# Mutating a minibinder against a Sel1 repeat protein

An arginine with tyrosines for neighbours marks this binding site, on a Sel1 repeat family protein from Opitutae. The binder is a 64-residue miniprotein that meets it with two helices. All structures and binding outcomes here are computer predictions, not measurements.

Target sequence: MKCLIPIIIIVVASLGPSHRLGATEDANDFIGPVLAAADSGNATAQALVGTMYYYGYGLNQDYKKAFFWYKLAAEFGEVSAQATLGRMYYLGHAVRQDLVQAHKWYDIASINGHEDAGSYRHRVSEKMSHDQIIEAQELAASWIYKFKN

Starting binder: MSAIEKFIAEETEDANELQKILEELKKKVKSKDLKEKVEIAIEEVKSLQTDLKALKKFVEKQKQ

This is the structural model for those sequences.
């Protein structure tokens, strides 16, 4: 079991920079159009920019920039970004760990149709007090009300 | 196939294979702490698969 953690790290790292195809400028040519769409408010493009920073796809890996773009996409209703934001809060990636925010965003993602976010929310709740769960549920409900209205 | 399309296809194939490896690892892990780390890795891989599908669609629309 101890040798599996290094294997997971190596495999995740192989999903990082586009070095396999980074020797060609074609791999980097899509960055401009995606960034332009993200800047114009396209929530899917905003999530894609977040992913590019998260893994270093054509960009230098930067978890803080990834968090910025994922948060923006999540606020604009992008469901996969809502779940990703929940995971970033759960792990403390680019932000201090915050189980209330993790539960809130997984809850929002689940309500918005993310297939697995309900299971992820449950995992988070196992580490939370009852009062923390209530707070997270109220924040999710408030966000959903404001988003729809 | 363009370089970005080949990149997407290769990353998707790698993500699919990684998911298989992680799902098998999850069955073998006894430690609750390590099992949770494997589950989070699976969650991350699934998120990447979703984003690669979205990127593929974005690239396909630009060719039109």

Each step mutates the running best, initially the starting binder, and is compared with it. Mutated residues are the binder's, and the partners they touch are the target's.

## Step 1: I4V

Ile4, in helix 1, rests on target Phe30. What does a shorter side chain do?

Prediction: The mutation is tolerated, but is not kept. Valine still reaches Phe30, so the missing carbon seems dispensable.

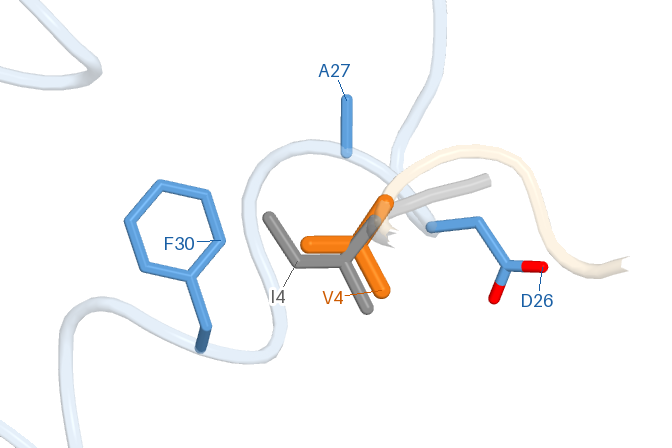
I4V beside Ala27 and Phe30, with the old side chain gray, the new one orange and target residues blue. Throughout, dashed lines are the polar contacts of just the one model drawn; the text counts only contacts that most of the models share.

## Step 2: E43G+D51E

In helix 2, Glu43 forms salt bridges with target Arg87 and Arg123, hydrogen-bonds to Tyr106 and lies against Tyr120. Asp51 hydrogen-bonds to Thr51. How do glycine and glutamate compare?

Prediction: Predicted affinity decreases sharply, and the pair is dropped. Glycine gives up the polar network, while Glu51 bonds to Ser80 but approaches the like-charged Glu78. Either could be costly.

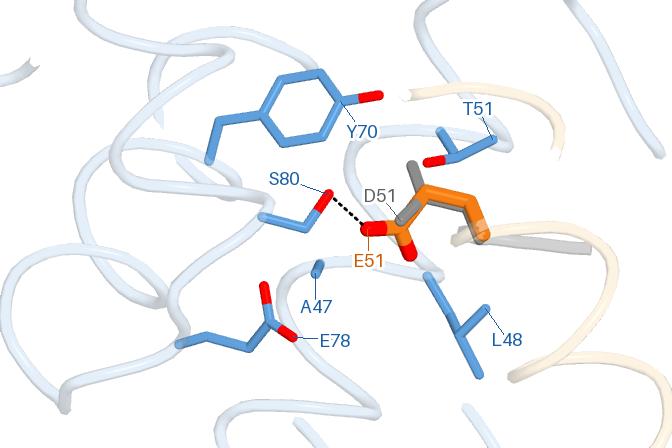
D51E among Ala47, Thr51, Glu78 and Ser80.

## Step 3: L25E

Leu25, in helix 1, contacts target Leu4 and Ile8. What happens with a charge here?

Prediction: Computed binding hardly moves, and the running best stands. Glutamate retains only Leu4, suggesting that the Ile8 contact matters little in this design.

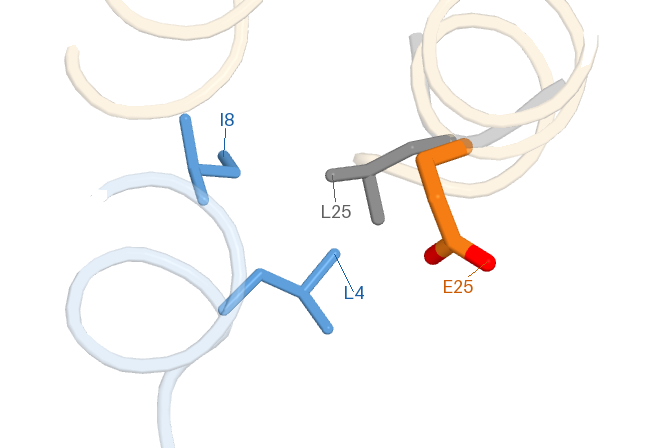
L25E near Leu4 and Ile8.

## Step 4: F7L+L22V

In helix 1, Phe7 lies against target Ser18, Leu21 and Tyr57, while Leu22 has no consistent partner. How do smaller hydrophobic residues fare?

Prediction: The pair is predicted to be damaging and is discarded. Leu7 holds only Tyr57, Val22 grazes Val11, and binder Asp14 loses its salt bridge to target Arg20. The ring may be needed to span these loop residues, though neither mutation is tested alone.

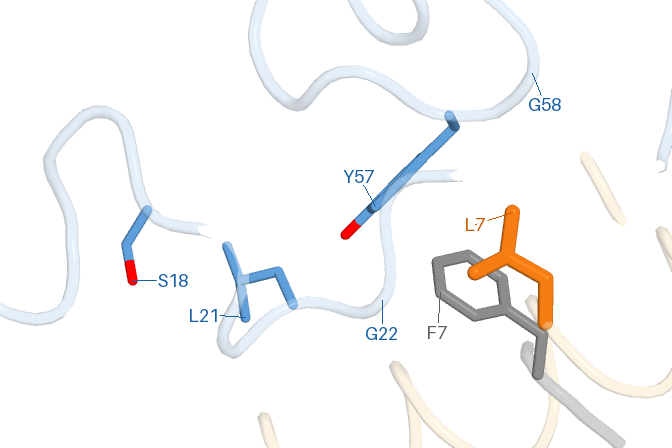
F7L with Ser18, Leu21 and Tyr57.

## Step 5: L18K+D51Q

Leu18, in helix 1, touches target Val11 and Leu15, and Asp51 bonds to Thr51. What follows from lysine and glutamine?

Prediction: Predicted affinity increases, giving a new running best. Lys18 only brushes Leu15 and Ser18, and the binder's salt bridges to Arg20 disappear. Gln51 keeps the Thr51 bond, adds one to Ser80 and contacts Ala47. A long, neutral side chain plausibly suits the neighbourhood of Glu78, but the credit belongs to the pair.

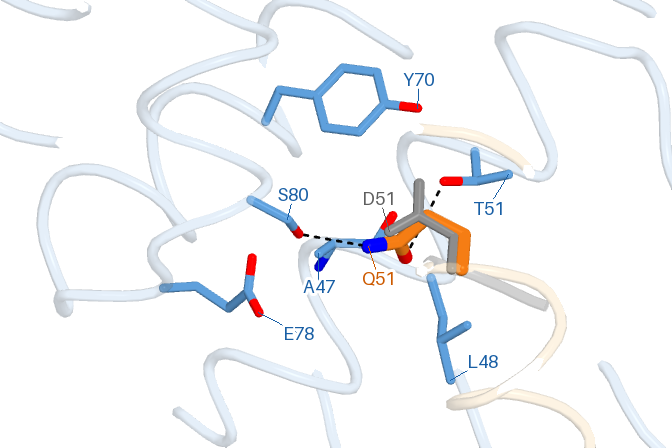
D51Q among Ala47, Thr51, Glu78 and Ser80.

## Step 6: E11D+A54V

Glu11, in helix 1, bonds to the backbone of target Ser18 and His19. Ala54, in helix 2, skims Thr44 and Leu48. What if one shrinks and the other grows?

Prediction: The pair is predicted to be tolerated and is not retained. Asp11 switches to bonding with Tyr57, and Val54 settles against Thr44 and Leu48. Gains and losses may cancel.

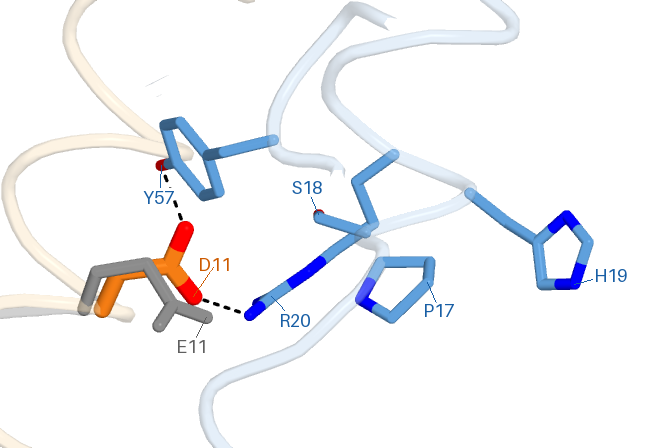
E11D near Ser18, His19 and Tyr57.

## Step 7: K37R

Lys37, in helix 2, makes no lasting target contact. Does arginine behave differently?

Prediction: Modelled binding is essentially unchanged, so lysine stays. Arginine finds no steady partner either.

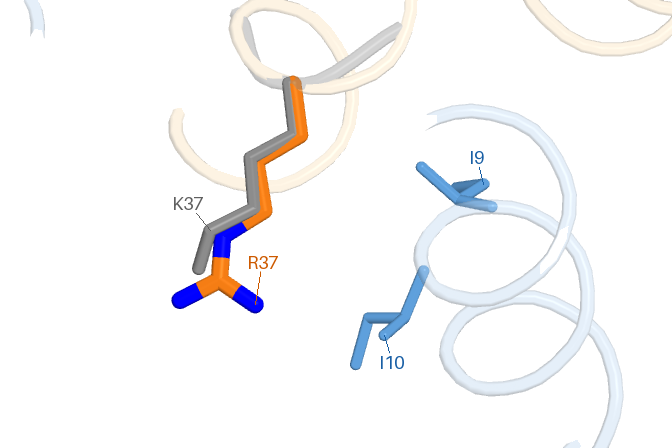
K37R with Ile9 and Ile10.

## Step 8: E44V

Glu44, in helix 2, hydrogen-bonds to target Tyr55 and leans on Arg87. What does a nonpolar replacement do?

Prediction: Valine is tolerated in the model, without displacing the running best. It still touches Arg87, and the lost Tyr55 bond appears inessential.

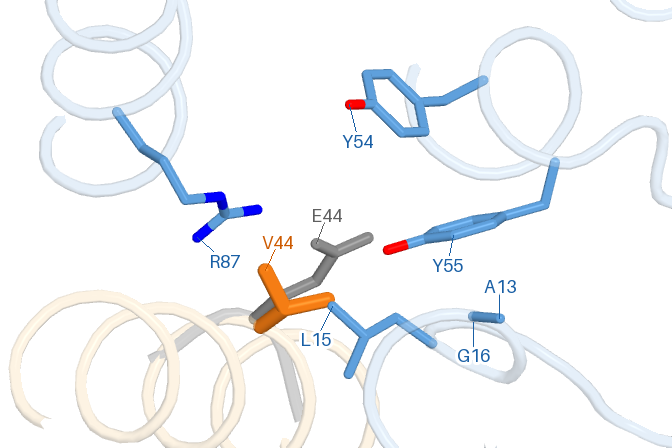
E44V near Tyr54, Tyr55 and Arg87.

## Step 9: I4L+E39T

Ile4 now contacts target Leu21 and Phe30, while Glu39, in helix 2, grazes Arg123. How do leucine and threonine compare?

Prediction: The pair is predicted to be severely damaging and is dropped. Leu4 loses Leu21, and Thr39 still grazes Arg123. These small shifts do not explain so large a fall.

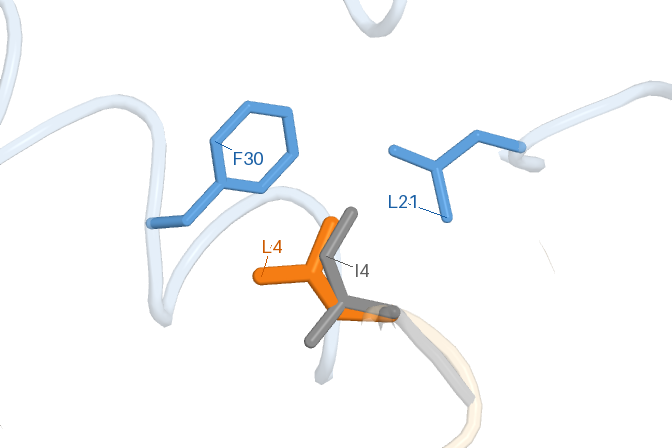
I4L beside Leu21 and Phe30.

## Step 10: E43Y+L52F

Glu43 bridges target Arg87 and Arg123, and Leu52, in helix 2, only just reaches Tyr57. What do aromatic rings bring?

Prediction: Computed affinity decreases steeply, so neither is kept. Phe52 rests on Tyr57. Tyr43 bonds to the backbone of Ala83 and Thr84, but lacks the salt bridges and the Tyr106 bond. As in step 2, losing the glutamate is a likely cause.

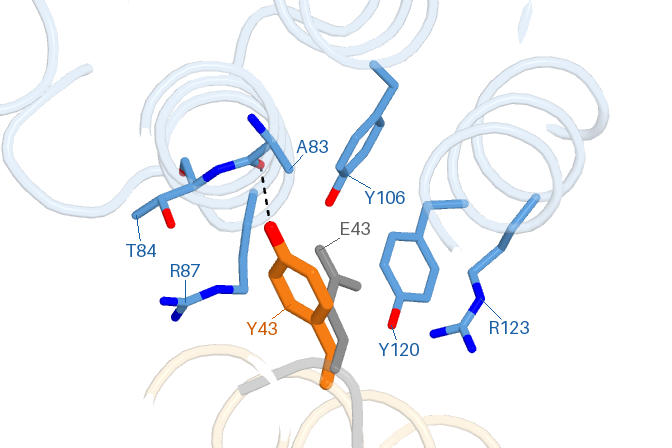
E43Y among Ala83, Thr84, Arg87, Tyr106 and Arg123.

## Step 11: S47A+Q62L

In helix 2, Ser47 hydrogen-bonds to target Thr84 and Gln62 touches Pro33. What happens when both become nonpolar?

Prediction: The pair is predicted to be advantageous and becomes the running best. Ala47 only skims Thr84 and Arg87, while Leu62 covers Phe30 as well as Pro33. Extra hydrophobic burial and alanine's preference for helices may both contribute.

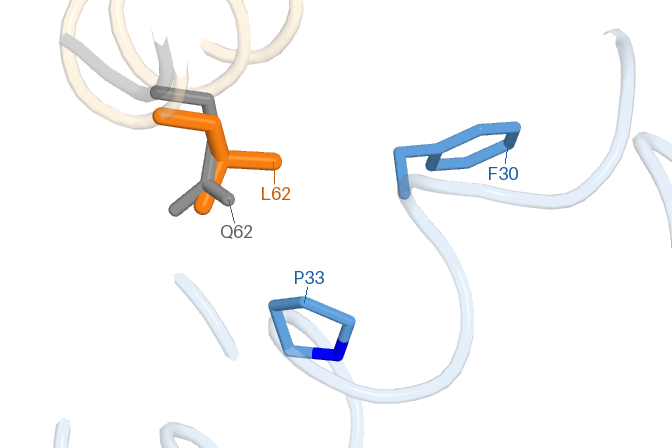
Q62L beside Phe30 and Pro33.

## Step 12: F58L

Phe58, in helix 2, contacts target Pro33, Val34, Ala37 and Leu48. How does leucine do in its place?

Prediction: Predicted affinity decreases, and phenylalanine stays. Leucine reaches only Val34, so this broad hydrophobic patch apparently needs the larger ring.

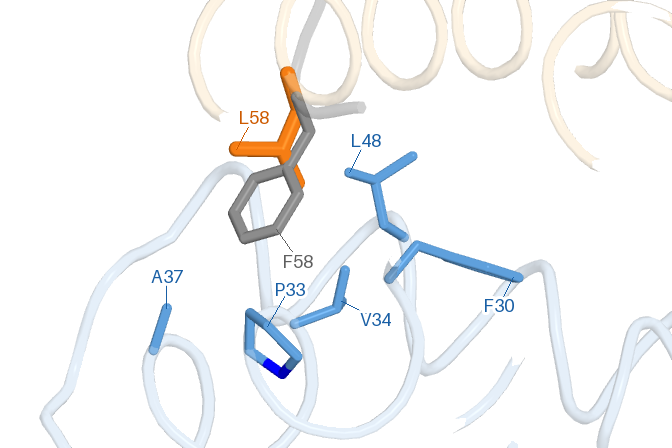
F58L among Pro33, Val34, Ala37 and Leu48.

## Step 13: I21V+E44D

Ile21, in helix 1, brushes target Val11, and Glu44 engages Tyr55 and Arg87. What comes of shortening both?

Prediction: The model finds the pair damaging, and it is set aside. Val21 loses touch with the target, while Asp44 keeps its partners and gains a salt bridge to Arg87. The contacts offer no clear explanation, though both replacements are poorer helix formers.

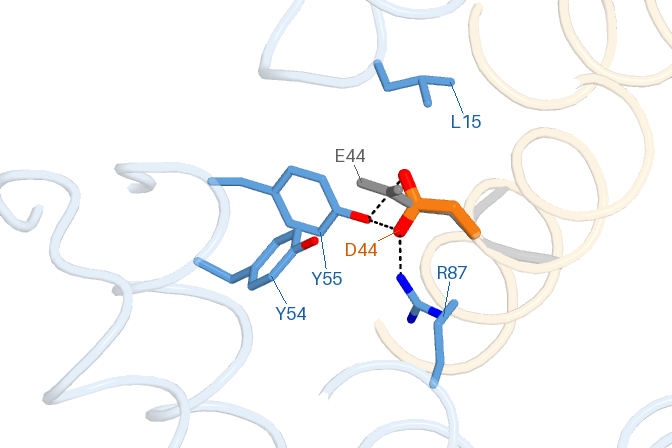
E44D near Tyr55 and Arg87.

## Step 14: E43Q

Glu43 sits among target Arg87, Arg123, Tyr106 and Tyr120. What does its neutral counterpart do?

Prediction: Predicted affinity decreases greatly, so glutamate remains. Glutamine keeps the Tyr106 bond and still lies against Arg87 and Tyr120, but forms no salt bridges. This lone mutation points to the negative charge as crucial, consistent with the glycine and tyrosine variants.

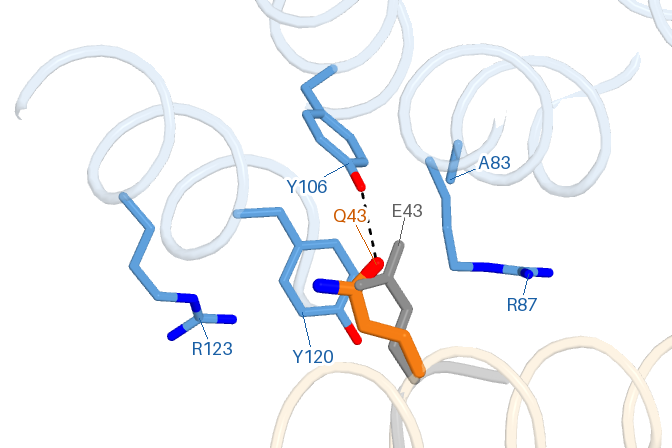
E43Q among Arg87, Tyr106, Tyr120 and Arg123.

## Step 15: E36D+Q51S

Glu36, in helix 2, bonds to target Tyr90, touches Arg123 and forms a salt bridge with Lys127. Gln51 engages Ala47, Leu48, Thr51 and Ser80. How do shorter polar residues fare?

Prediction: A large loss of binding is predicted, and the pair is discarded. Asp36 has no stable partner, and Ser51 retains only Thr51. Reach probably matters, but the blame cannot be divided.

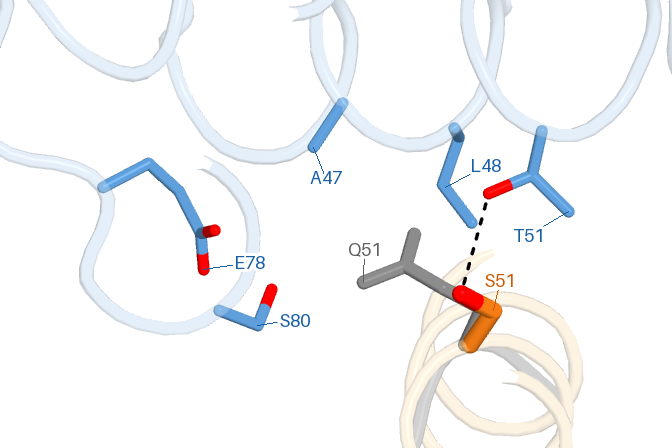
Q51S with Ala47, Thr51 and Ser80.

## Step 16: L25E

Leu25 now touches only target Ile8. What does the mutation from step 3 do in this background?

Prediction: This time it is predicted to be advantageous, and it joins the running best. Glu25 lies along Ile7 and Ile8. Elsewhere, binder Asp14 bonds to target His19 and binder Leu52 meets Tyr57. With no salt bridge at Glu25, the gain may reflect a small repositioning that depends on the mutations already kept.

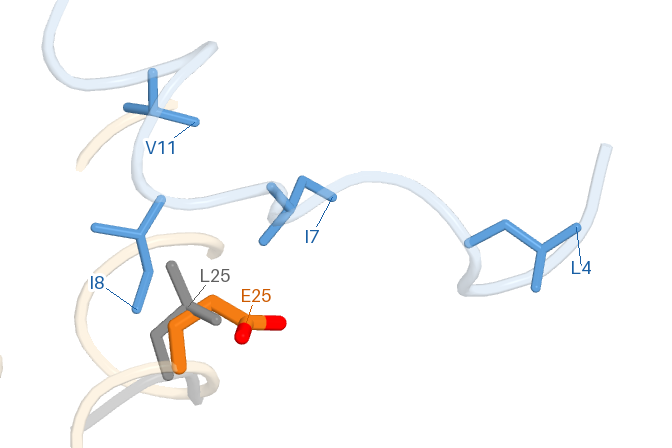
L25E near Ile7 and Ile8.

## Step 17: T50Y

Thr50, in helix 2, grazes target Ser80. What does a large ring change?

Prediction: Tyrosine is predicted to be tolerated and is not adopted. It bonds to Glu78 and rests on Ser80, but binder Gln51 loses its bond to target Thr51, perhaps offsetting the gain.

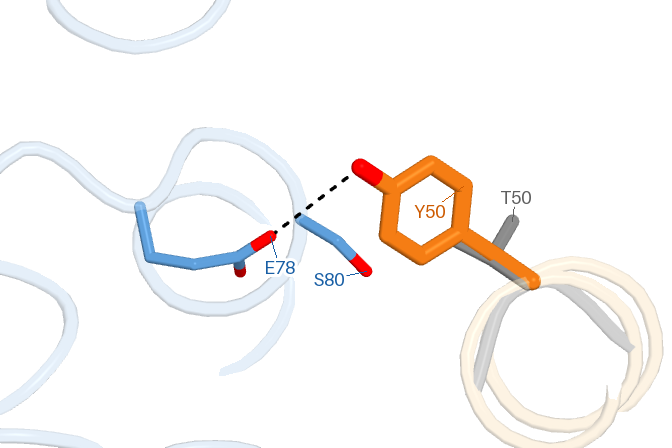
T50Y beside Glu78 and Ser80.

## Step 18: E10Q+L34M

Glu10, in helix 1, touches target His19, while Leu34, in helix 2, has no regular partner. How do glutamine and methionine compare?

Prediction: Expected affinity stays level, and so the running best stands. Gln10 keeps His19 and Met34 reaches Ile5 and Ile8, contacts that seem to add little.

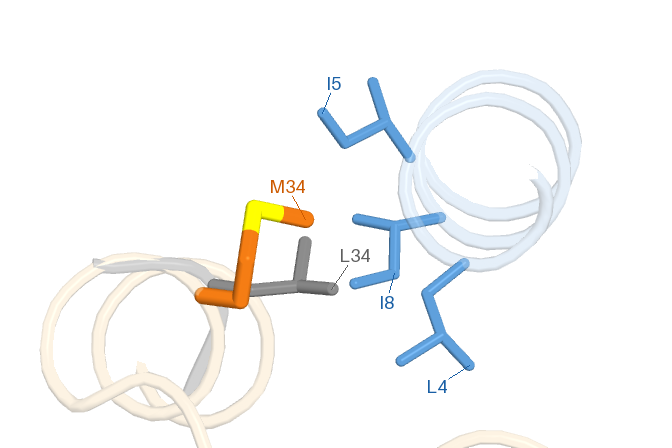
L34M near Ile5 and Ile8.

## The final design

The best design comes from step 16 and carries L18K+E25 in helix 1 and S47A+D51Q+Q62L in helix 2, Glu25 arising from L25E. Its interface is modelled with confidence, and its predicted binding is far better than the starting binder's.

Final binder: MSAIEKFIAEETEDANEKQKILEEEKKKVKSKDLKEKVEIAIEEVKALQTQLKALKKFVEKLKQ

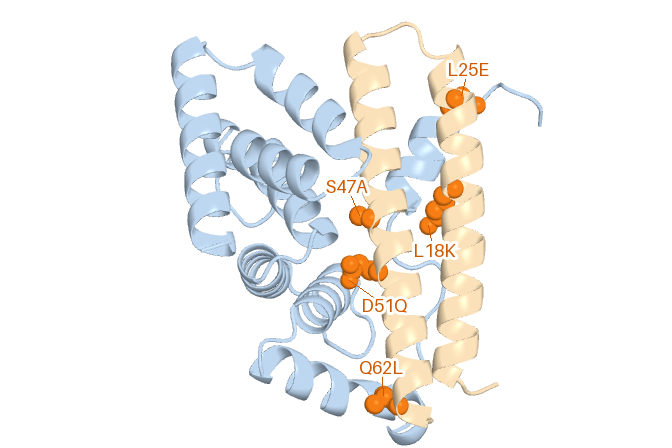
The final complex, with the target pale blue, the binder pale orange and side chains that differ from the start as orange spheres.

## What this target wants

The predictions most clearly favor glutamate at binder position 43, facing target Arg87, Arg123 and Tyr106, and phenylalanine at 58, over Pro33, Val34, Ala37 and Leu48.

Paired mutations give less certain support to long polar side chains: binder Glu36 reaching Tyr90 and Lys127, and Gln51 reaching Thr51 and Ser80. They likewise favor binder Phe7 against Leu21 and Tyr57, and Leu62 against Phe30 and Pro33. Lys18 and Ala47 arrive in favorable pairs, and Glu25 helps only in the later background.

The predictions argue against removing the charge at 43, shrinking the ring at 58, or making the pairs F7L+L22V, E36D+Q51S, I4L+E39T and I21V+E44D. Extra contacts at 34, 50 and 54 bring no predicted gain in the variants tried.